The target is poly [ADP-ribose] polymerase from Bdelloidea.

Target sequence: MQTLGDDQLPVTWERSIKDQKRFLLLENTDEYQSVLTYFNQTINEKCNQLIKIERIQNETCFGQYLVQWQEFEKRLKKNTEKRLYHGCPEQAVNSIIETNFDKSFSGLNGAIYGVGVYFSSKADFSHGYTVPNDNGERYIFLARVLLGKTTSASKSMKSPPPGFDSATDRNLIYVTYHDAQTYPEYLITYR

Starting minibinder sequence: MEERIKELKEAIAELDGYADKAEEEDEEAMSLVAWGFINAIYTLQFFLNTAQNGEPVNFKELDIYIERGEKLVDMFNEVYAAVKAAQ

Predicted structure:
Amino acid sequence: MQTLGDDQLPVTWERSIKDQKRFLLLENTDEYQSVLTYFNQTINEKCNQLIKIERIQNETCFGQYLVQWQEFEKRLKKNTEKRLYHGCPEQAVNSIIETNFDKSFSGLNGAIYGVGVYFSSKADFSHGYTVPNDNGERYIFLARVLLGKTTSASKSMKSPPPGFDSATDRNLIYVTYHDAQTYPEYLITYR
Amino acid sequence: MEERIKELKEAIAELDGYADKAEEEDEEAMSLVAWGFINAIYTLQFFLNTAQNGEPVNFKELDIYIERGEKLVDMFNEVYAAVKAAQ
């Protein structure tokens, strides 16, 4: 994996001399407030208390994501990035941070919209896939997702039609079919 | 551990069978139920992979997801009966 130069990384990223990947956002920053505002639009009454928002910095995953972005820009002549939610158990959090979302967990069984990683455009929908830990805390990622060429999801679809990179069901559910289409940019901890 | 892995495999296989049944119907209500099964299977497979790699499993979280799978089956049976009665 190539090491990215500083000018290829997001301007918000902090420099680190260790493998630190989780960075706490301060409540009084524009970055924190932007993520919180977006989350509040669709979490509704499901969040009683926001605990923290963390930015995830993983150069390897972001480098792969950027390469995929460039390929989609060349092929499609447009930006297809969308911010989408993924709720998960606490135990999955570090795996996602270290190695991105893993599509192989959907592929052993008859995945309705094909083997891929599933996201939602609404936080309250993704909330339904979280469970509280011992402190009542729940975990949702707000991910960057490259949709590429998107098809309407079909119940008989076992794999994407040739030439499609993602599928959607009513713009509520999205499925991506390539590992580098996603980046787990923010982790929202709440109860 | 070997017994919990067997339990996980059986739970995933059962949910997969219900997901296939939900997939056969072209109804909005069945699409929402099918999405529930997809998410449940995805999460249980994460736990199965964790156990098979010899890593510790959070059984409190796992048991909650297993219980959700059982409730999804109950919901499937209710929705499926309603859809078939309307056809």

All structures and binding effects described here are computed, not observed.

## Candidate 1: Y42A

What happens when Y42A trims a tyrosine in helix 2 of the starting binder, our first template, which has no reliable placement on the target? The candidate ranks worse. It also lacks a dependable pose, so contacts cannot explain the difference.

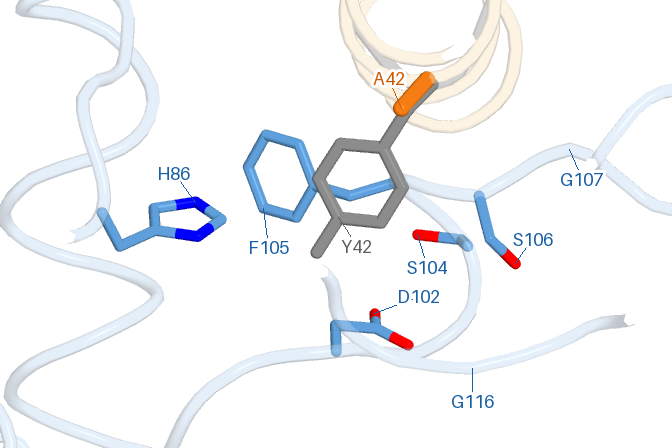
Y42A, with the old side chain gray, the new one orange and target residues, including H86, D102 and F105, blue. Only one of the repeated predictions is pictured each time, with dashes for its possible hydrogen bonds; the discussion ignores those that don't recur across predictions.

## Candidate 2: Y42E+R68P

How does Y42E+R68P fare, with no trustworthy contacts known for either old residue? It underperforms the template in silico, and its placement stays uncertain. Proline may disrupt binder helix 3, but the effects of the two edits cannot be separated.

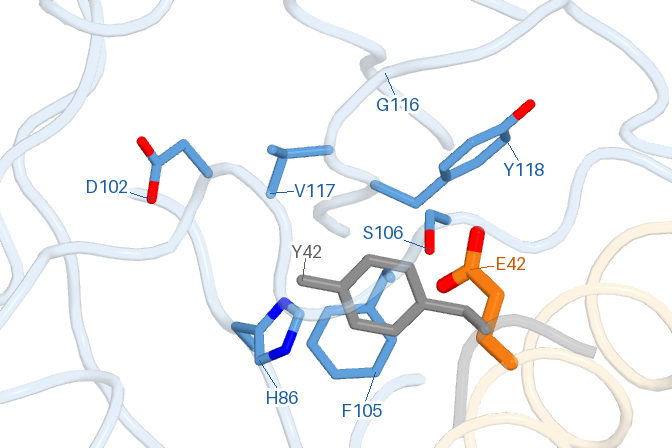
Y42E, with target residues including H86, F105 and Y118.

## Candidate 3: Y65K

Does Y65K help, putting a flexible cation in helix 3 in place of a ring whose partners are unknown? The edit is computed to be unfavorable. Neither design docks convincingly, leaving the cause open.

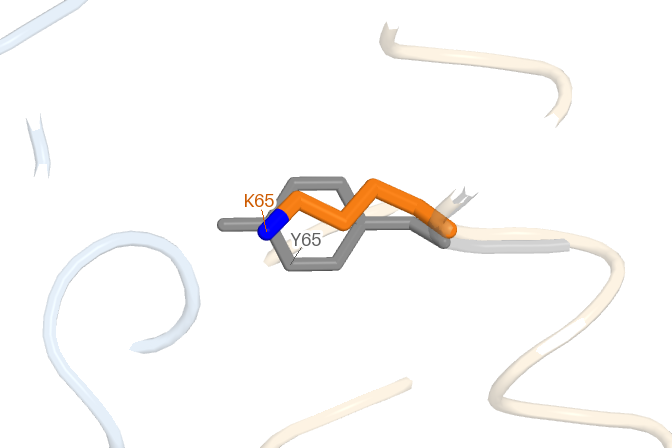
Y65K, with the old binder laid onto the new pose and no target residue near enough to draw.

## Candidate 4: G36W

What if G36W adds a large ring to helix 2, at a glycine with no established contacts? This candidate ranks better and becomes the template. The binder now adopts a credible pose, with W36 against target G128. Glycine leaves the target's backbone exposed, which probably gives the flat indole a surface to rest on.

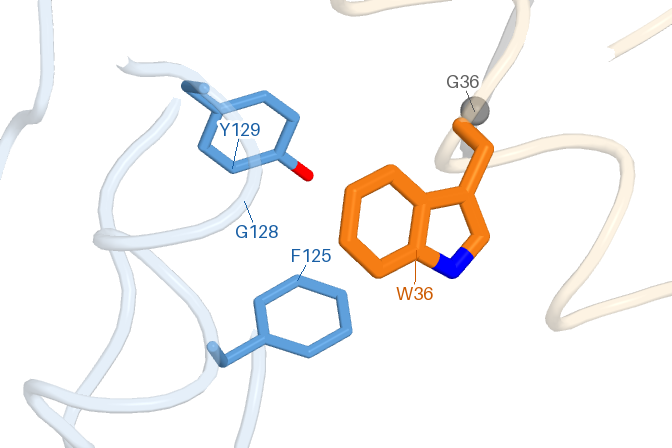
G36W, with target F125, G128 and Y129.

## Candidate 5: E61Q+R68L

In binder helix 3, E61 touches target P89, E90 and V131 and hydrogen-bonds to the backbone of E90 and Q91. Binder R68 bonds to the backbone of target G128 and T130 and also meets V131. What does E61Q+R68L do?

It ranks far worse, and the pose becomes uncertain. Leucine cannot make arginine's side-chain hydrogen bonds, and glutamine lacks glutamate's charge; either loss could be responsible.

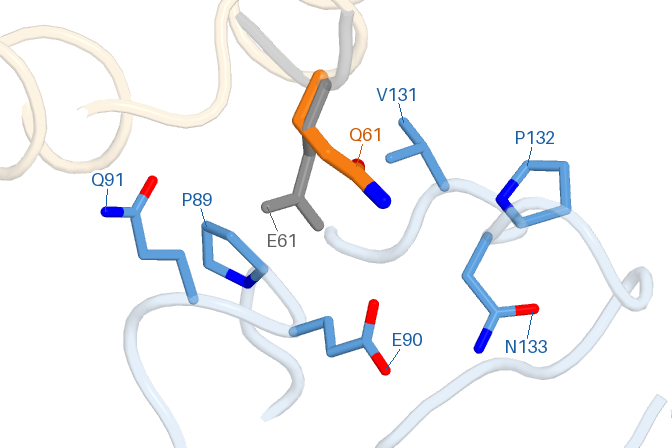
E61Q laid onto the template's pose, with target residues including P89, E90 and Q91.

## Candidate 6: N39S+I41F

In helix 2, binder N39 rests on target Y129, while binder I41 only grazes target F105. How does N39S+I41F compare? It underperforms by a wide margin in silico and has no dependable placement. Serine may be too short or phenylalanine too bulky, but neither edit is tested alone.

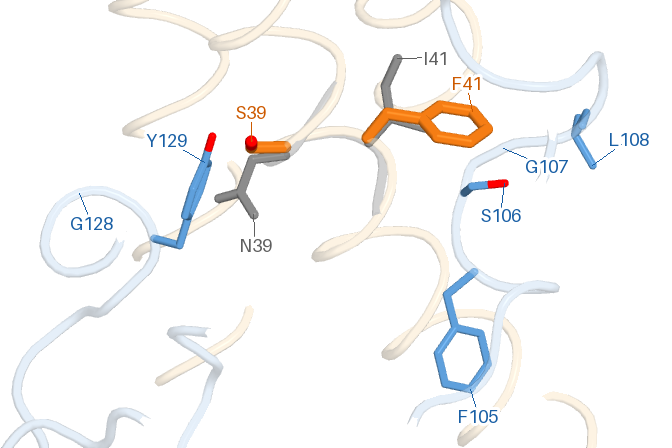
N39S+I41F laid onto the template's pose, with target residues including F105 and Y129.

## Candidate 7: I64R

Binder I64, in helix 3, lies against target V131. What follows from I64R? The edit is computed to be strongly unfavorable, and no clear pose remains. A long, charged side chain is probably a poor partner for the nonpolar valine.

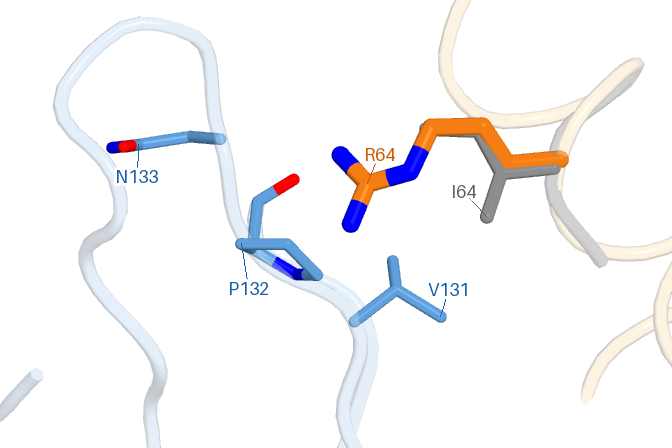
I64R laid onto the template's pose, with target V131, P132 and N133.

## Candidate 8: E61R

What if E61R reverses the charge of the binder residue that bonds to the backbone of target E90 and Q91? The candidate ranks far worse and cannot be placed reliably. Glutamate can accept hydrogen bonds from backbone NH groups, whereas arginine's side chain is a donor, so the edit probably removes an anchor.

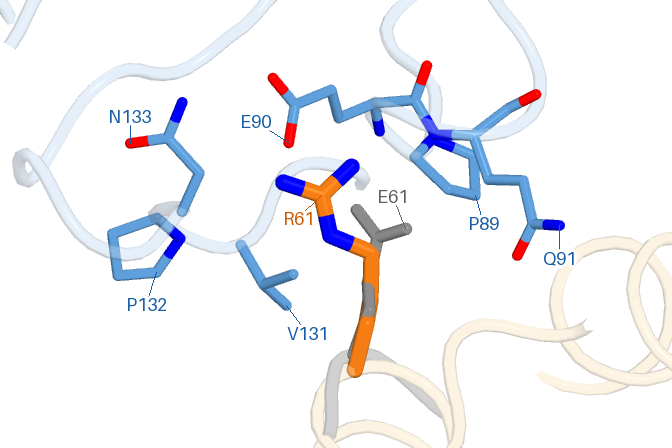
E61R laid onto the template's pose, with target residues including E90, Q91 and V131.

## Candidate 9: N58L

Binder N58 sits in a loop and hydrogen-bonds through its backbone to target Q91. Does the side-chain swap N58L matter? It underperforms heavily in silico, leaving the pose unresolved. Leucine has the same backbone groups, so the effect may be indirect: asparagine could help shape the loop.

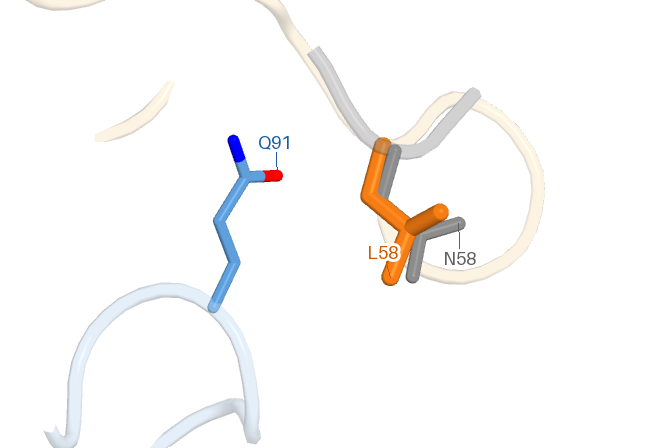
N58L, with target Q91.

## Candidate 10: W35F

Binder W35, in helix 2, nestles among target Y113, Y118, I173 and V175, and both touches and hydrogen-bonds to D169. How does the smaller ring of W35F do? It ranks worse, without a convincing pose. Phenylalanine lacks the indole NH and fills less space, and both differences may count.

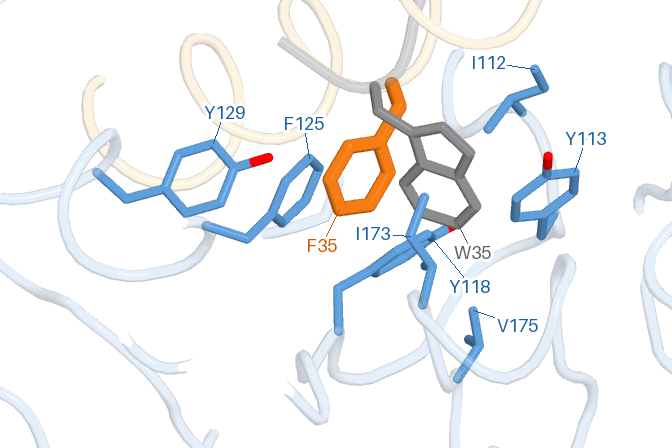
W35F, with target residues including Y113, Y118, I173 and V175.

## Candidate 11: F46I

Binder F46, in helix 2, contacts target Q91, A92 and F105. What is the effect of F46I? It is computed to be unfavorable.

I46 keeps target A92 and F105 but loses Q91, suggesting that the branched chain covers this patch less well than a ring. Among other shifts, binder D20 gains a salt bridge to target K158, while binder Y42 and Y65 lose hydrogen bonds to the target's backbone.

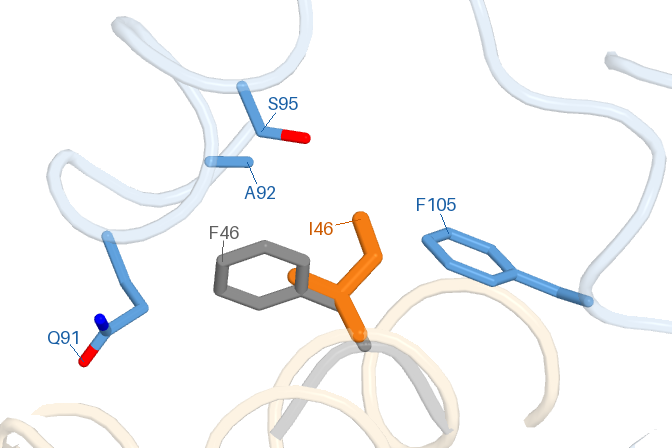
F46I, with target Q91, A92, S95 and F105.

## Candidate 12: N39H+Y42Q

Binder N39 touches target Y129, while binder Y42 meets target H86, F105 and S106 and bonds to the backbone of D102. Where does N39H+Y42Q land? It outperforms the template in silico, and both edits are carried forward.

H39 still meets target Y129, and Q42 bonds to the backbone of target G116 and rests against Y118. Binder S31 gains a hydrogen bond to target D169 and binder W36 reaches target Y129, although binder Q45 and N49 leave target F105. A slim amide may suit the backbone near G116, but this pair alone cannot assign credit.

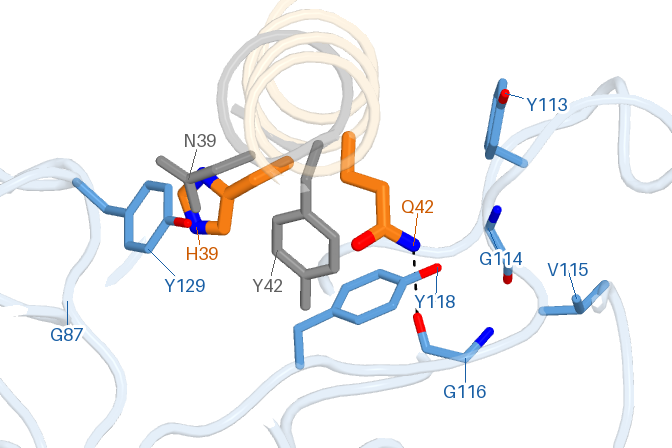
N39H+Y42Q, with target residues including G116, Y118 and Y129.

## Candidate 13: D16E

Binder D16, in helix 1, touches target I112. What does one extra methylene in D16E change? The candidate ranks better and takes over as the template. E16 lies against target Y113 instead, so with charge unchanged, longer reach is the likely benefit. Binder E61 also ends up near the like-charged target E90.

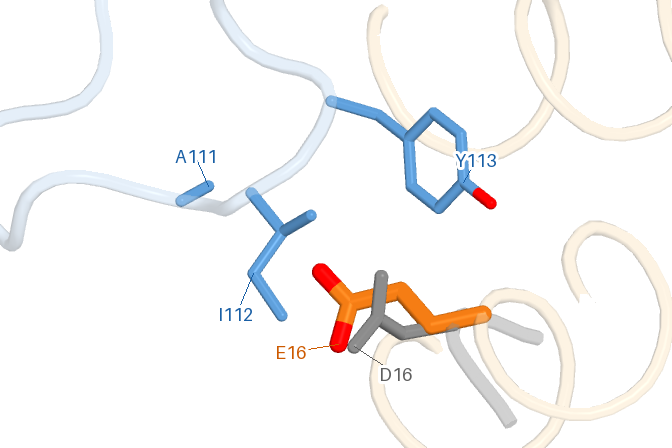
D16E, with target A111, I112 and Y113.

## Candidate 14: F46M

Can F46M put a flexible chain to use where the binder's ring meets target Q91, A92 and F105? The edit is computed to be highly unfavorable. M46 keeps those partners and adds target P89, so contacts alone do not explain the result. Together with F46I, it suggests a preference for a rigid aromatic face.

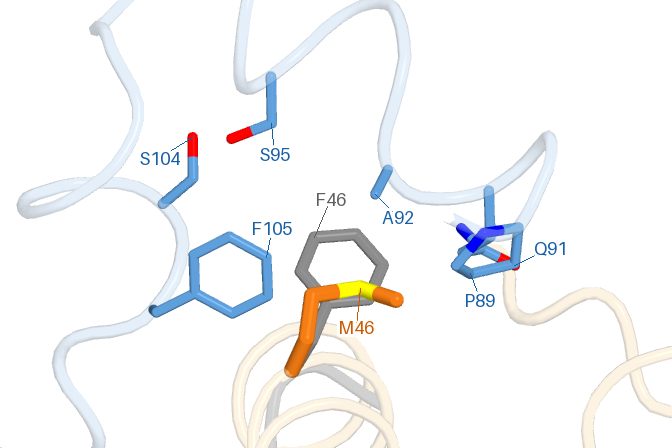
F46M, with target residues including P89, Q91, A92 and F105.

## Candidate 15: Y65W

Binder Y65 lies against target P89 and V131 and bonds to the backbone of Y129. How does the larger ring of Y65W fare? It ranks far worse.

W65 touches target Y129 and V131 but gives up P89 and the hydrogen bond. Binder W36 also loses target F125, though binder D20 and E23 gain contacts with target Y113. Tyrosine's shape and hydroxyl probably fit this site more closely.

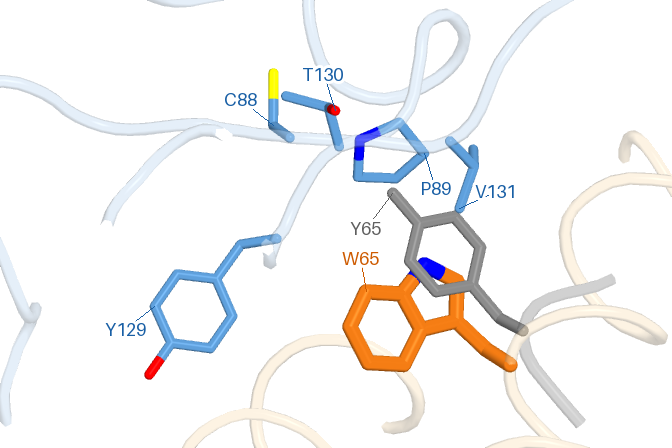
Y65W, with target residues including P89, Y129 and V131.

## Candidate 16: H39N

What happens when H39N restores the binder's original residue beside target Y129? The candidate ranks about the same, and the template keeps H39. N39 touches Y129 too, while binder Q42 gains a bond to the target's backbone and binder N49 loses one. The tie suggests that Y42Q supplies most of the gain in candidate 12.

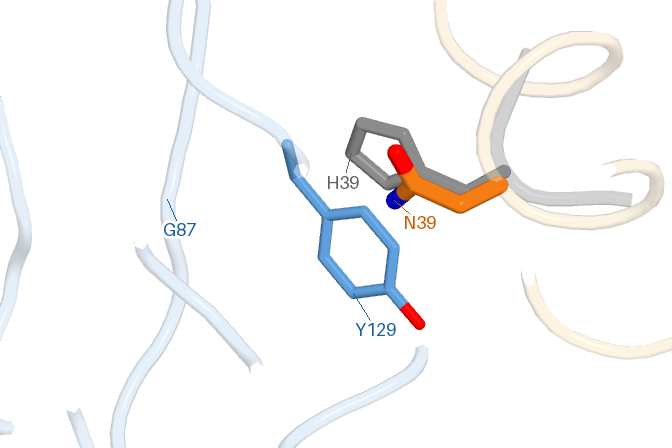
H39N, with target G87 and Y129.

## Candidate 17: S31Q+V57Q

Binder S31, in helix 2, hydrogen-bonds to target D169 and R170, while binder loop residue V57 just brushes target Q91. What comes of S31Q+V57Q? The pair underperforms markedly in silico.

Q31 trades those bonds for contact with target M157, and Q57 remains at the fringe of target Q91. Elsewhere, binder D26 gains a salt bridge to target K155, and binder N49 loses its bond to target S106. Glutamine may be too long for serine's site, though V57Q could contribute.

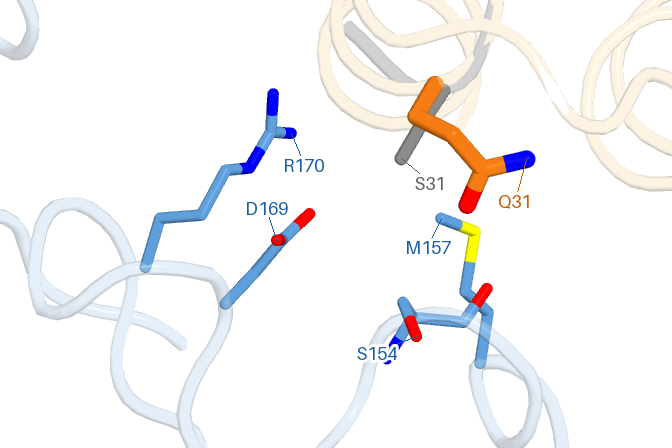
S31Q, with target S154, M157, D169 and R170.

## Candidate 18: P56F

Binder loop residue P56 hydrogen-bonds through its backbone to target Q91. How does P56F rank? It ranks far worse, with no trustworthy pose. Proline's rigidity may hold the loop in a shape that presents its backbone to the target.

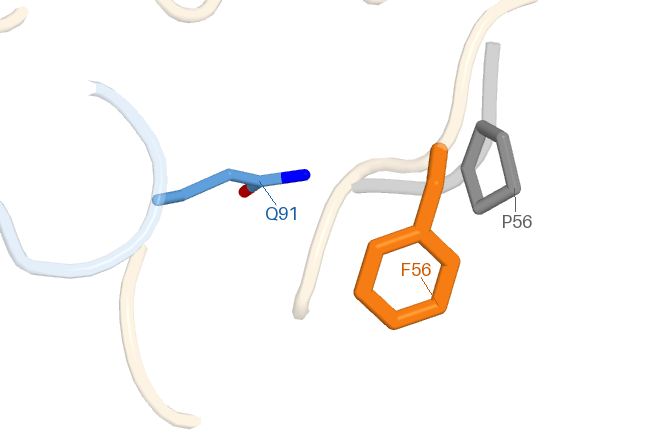
P56F laid onto the template's pose, with target Q91.

## What this target wants

The best design is candidate 13, which carries D16E+G36W+N39H+Y42Q. It ranks far better than the start and has a confidently predicted interface.

Final sequence: MEERIKELKEAIAELEGYADKAEEEDEEAMSLVAWWFIHAIQTLQFFLNTAQNGEPVNFKELDIYIERGEKLVDMFNEVYAAVKAAQ

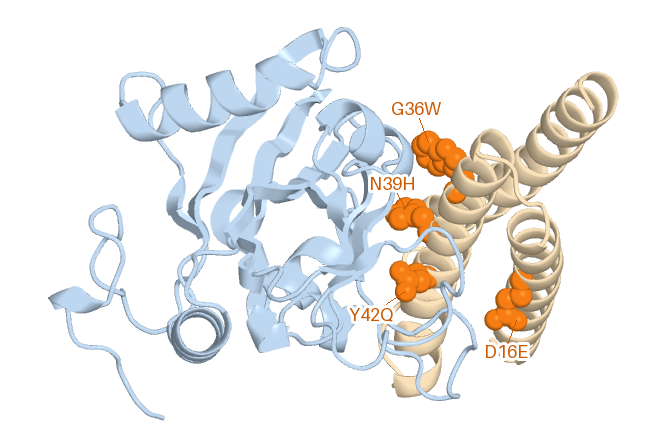
The final complex, with the target pale blue, the binder pale orange and the side chains of D16E+G36W+N39H+Y42Q as orange spheres.

The predictions favor large aromatics along binder helix 2: W35 in the pocket formed by target Y118, D169, I173 and V175; W36 over target F125, G128 and Y129; and F46 against target Q91, A92 and F105. They also favor polar side chains of suitable length, with binder S31 at target D169 and R170, binder Q42 at the backbone of target Y113 and G116, and binder E16 against target Y113. Binder position 39 accepts histidine or asparagine.

In binder helix 3, the favored pattern is an acidic E61 at the backbone of target E90 and Q91, a nonpolar I64 on target V131, and Y65 bonding to the backbone of target Y129. Binder R68 adds further bonds to the target's backbone, although it, like S31, is never edited alone.

The predictions argue against shrinking binder W35, making position 46 aliphatic, enlarging Y65, or placing positive charge at 61, 64 or 65. They also disfavor bulky hydrophobic replacements for binder P56 and N58, even though these loop residues bond to target Q91 through their backbones.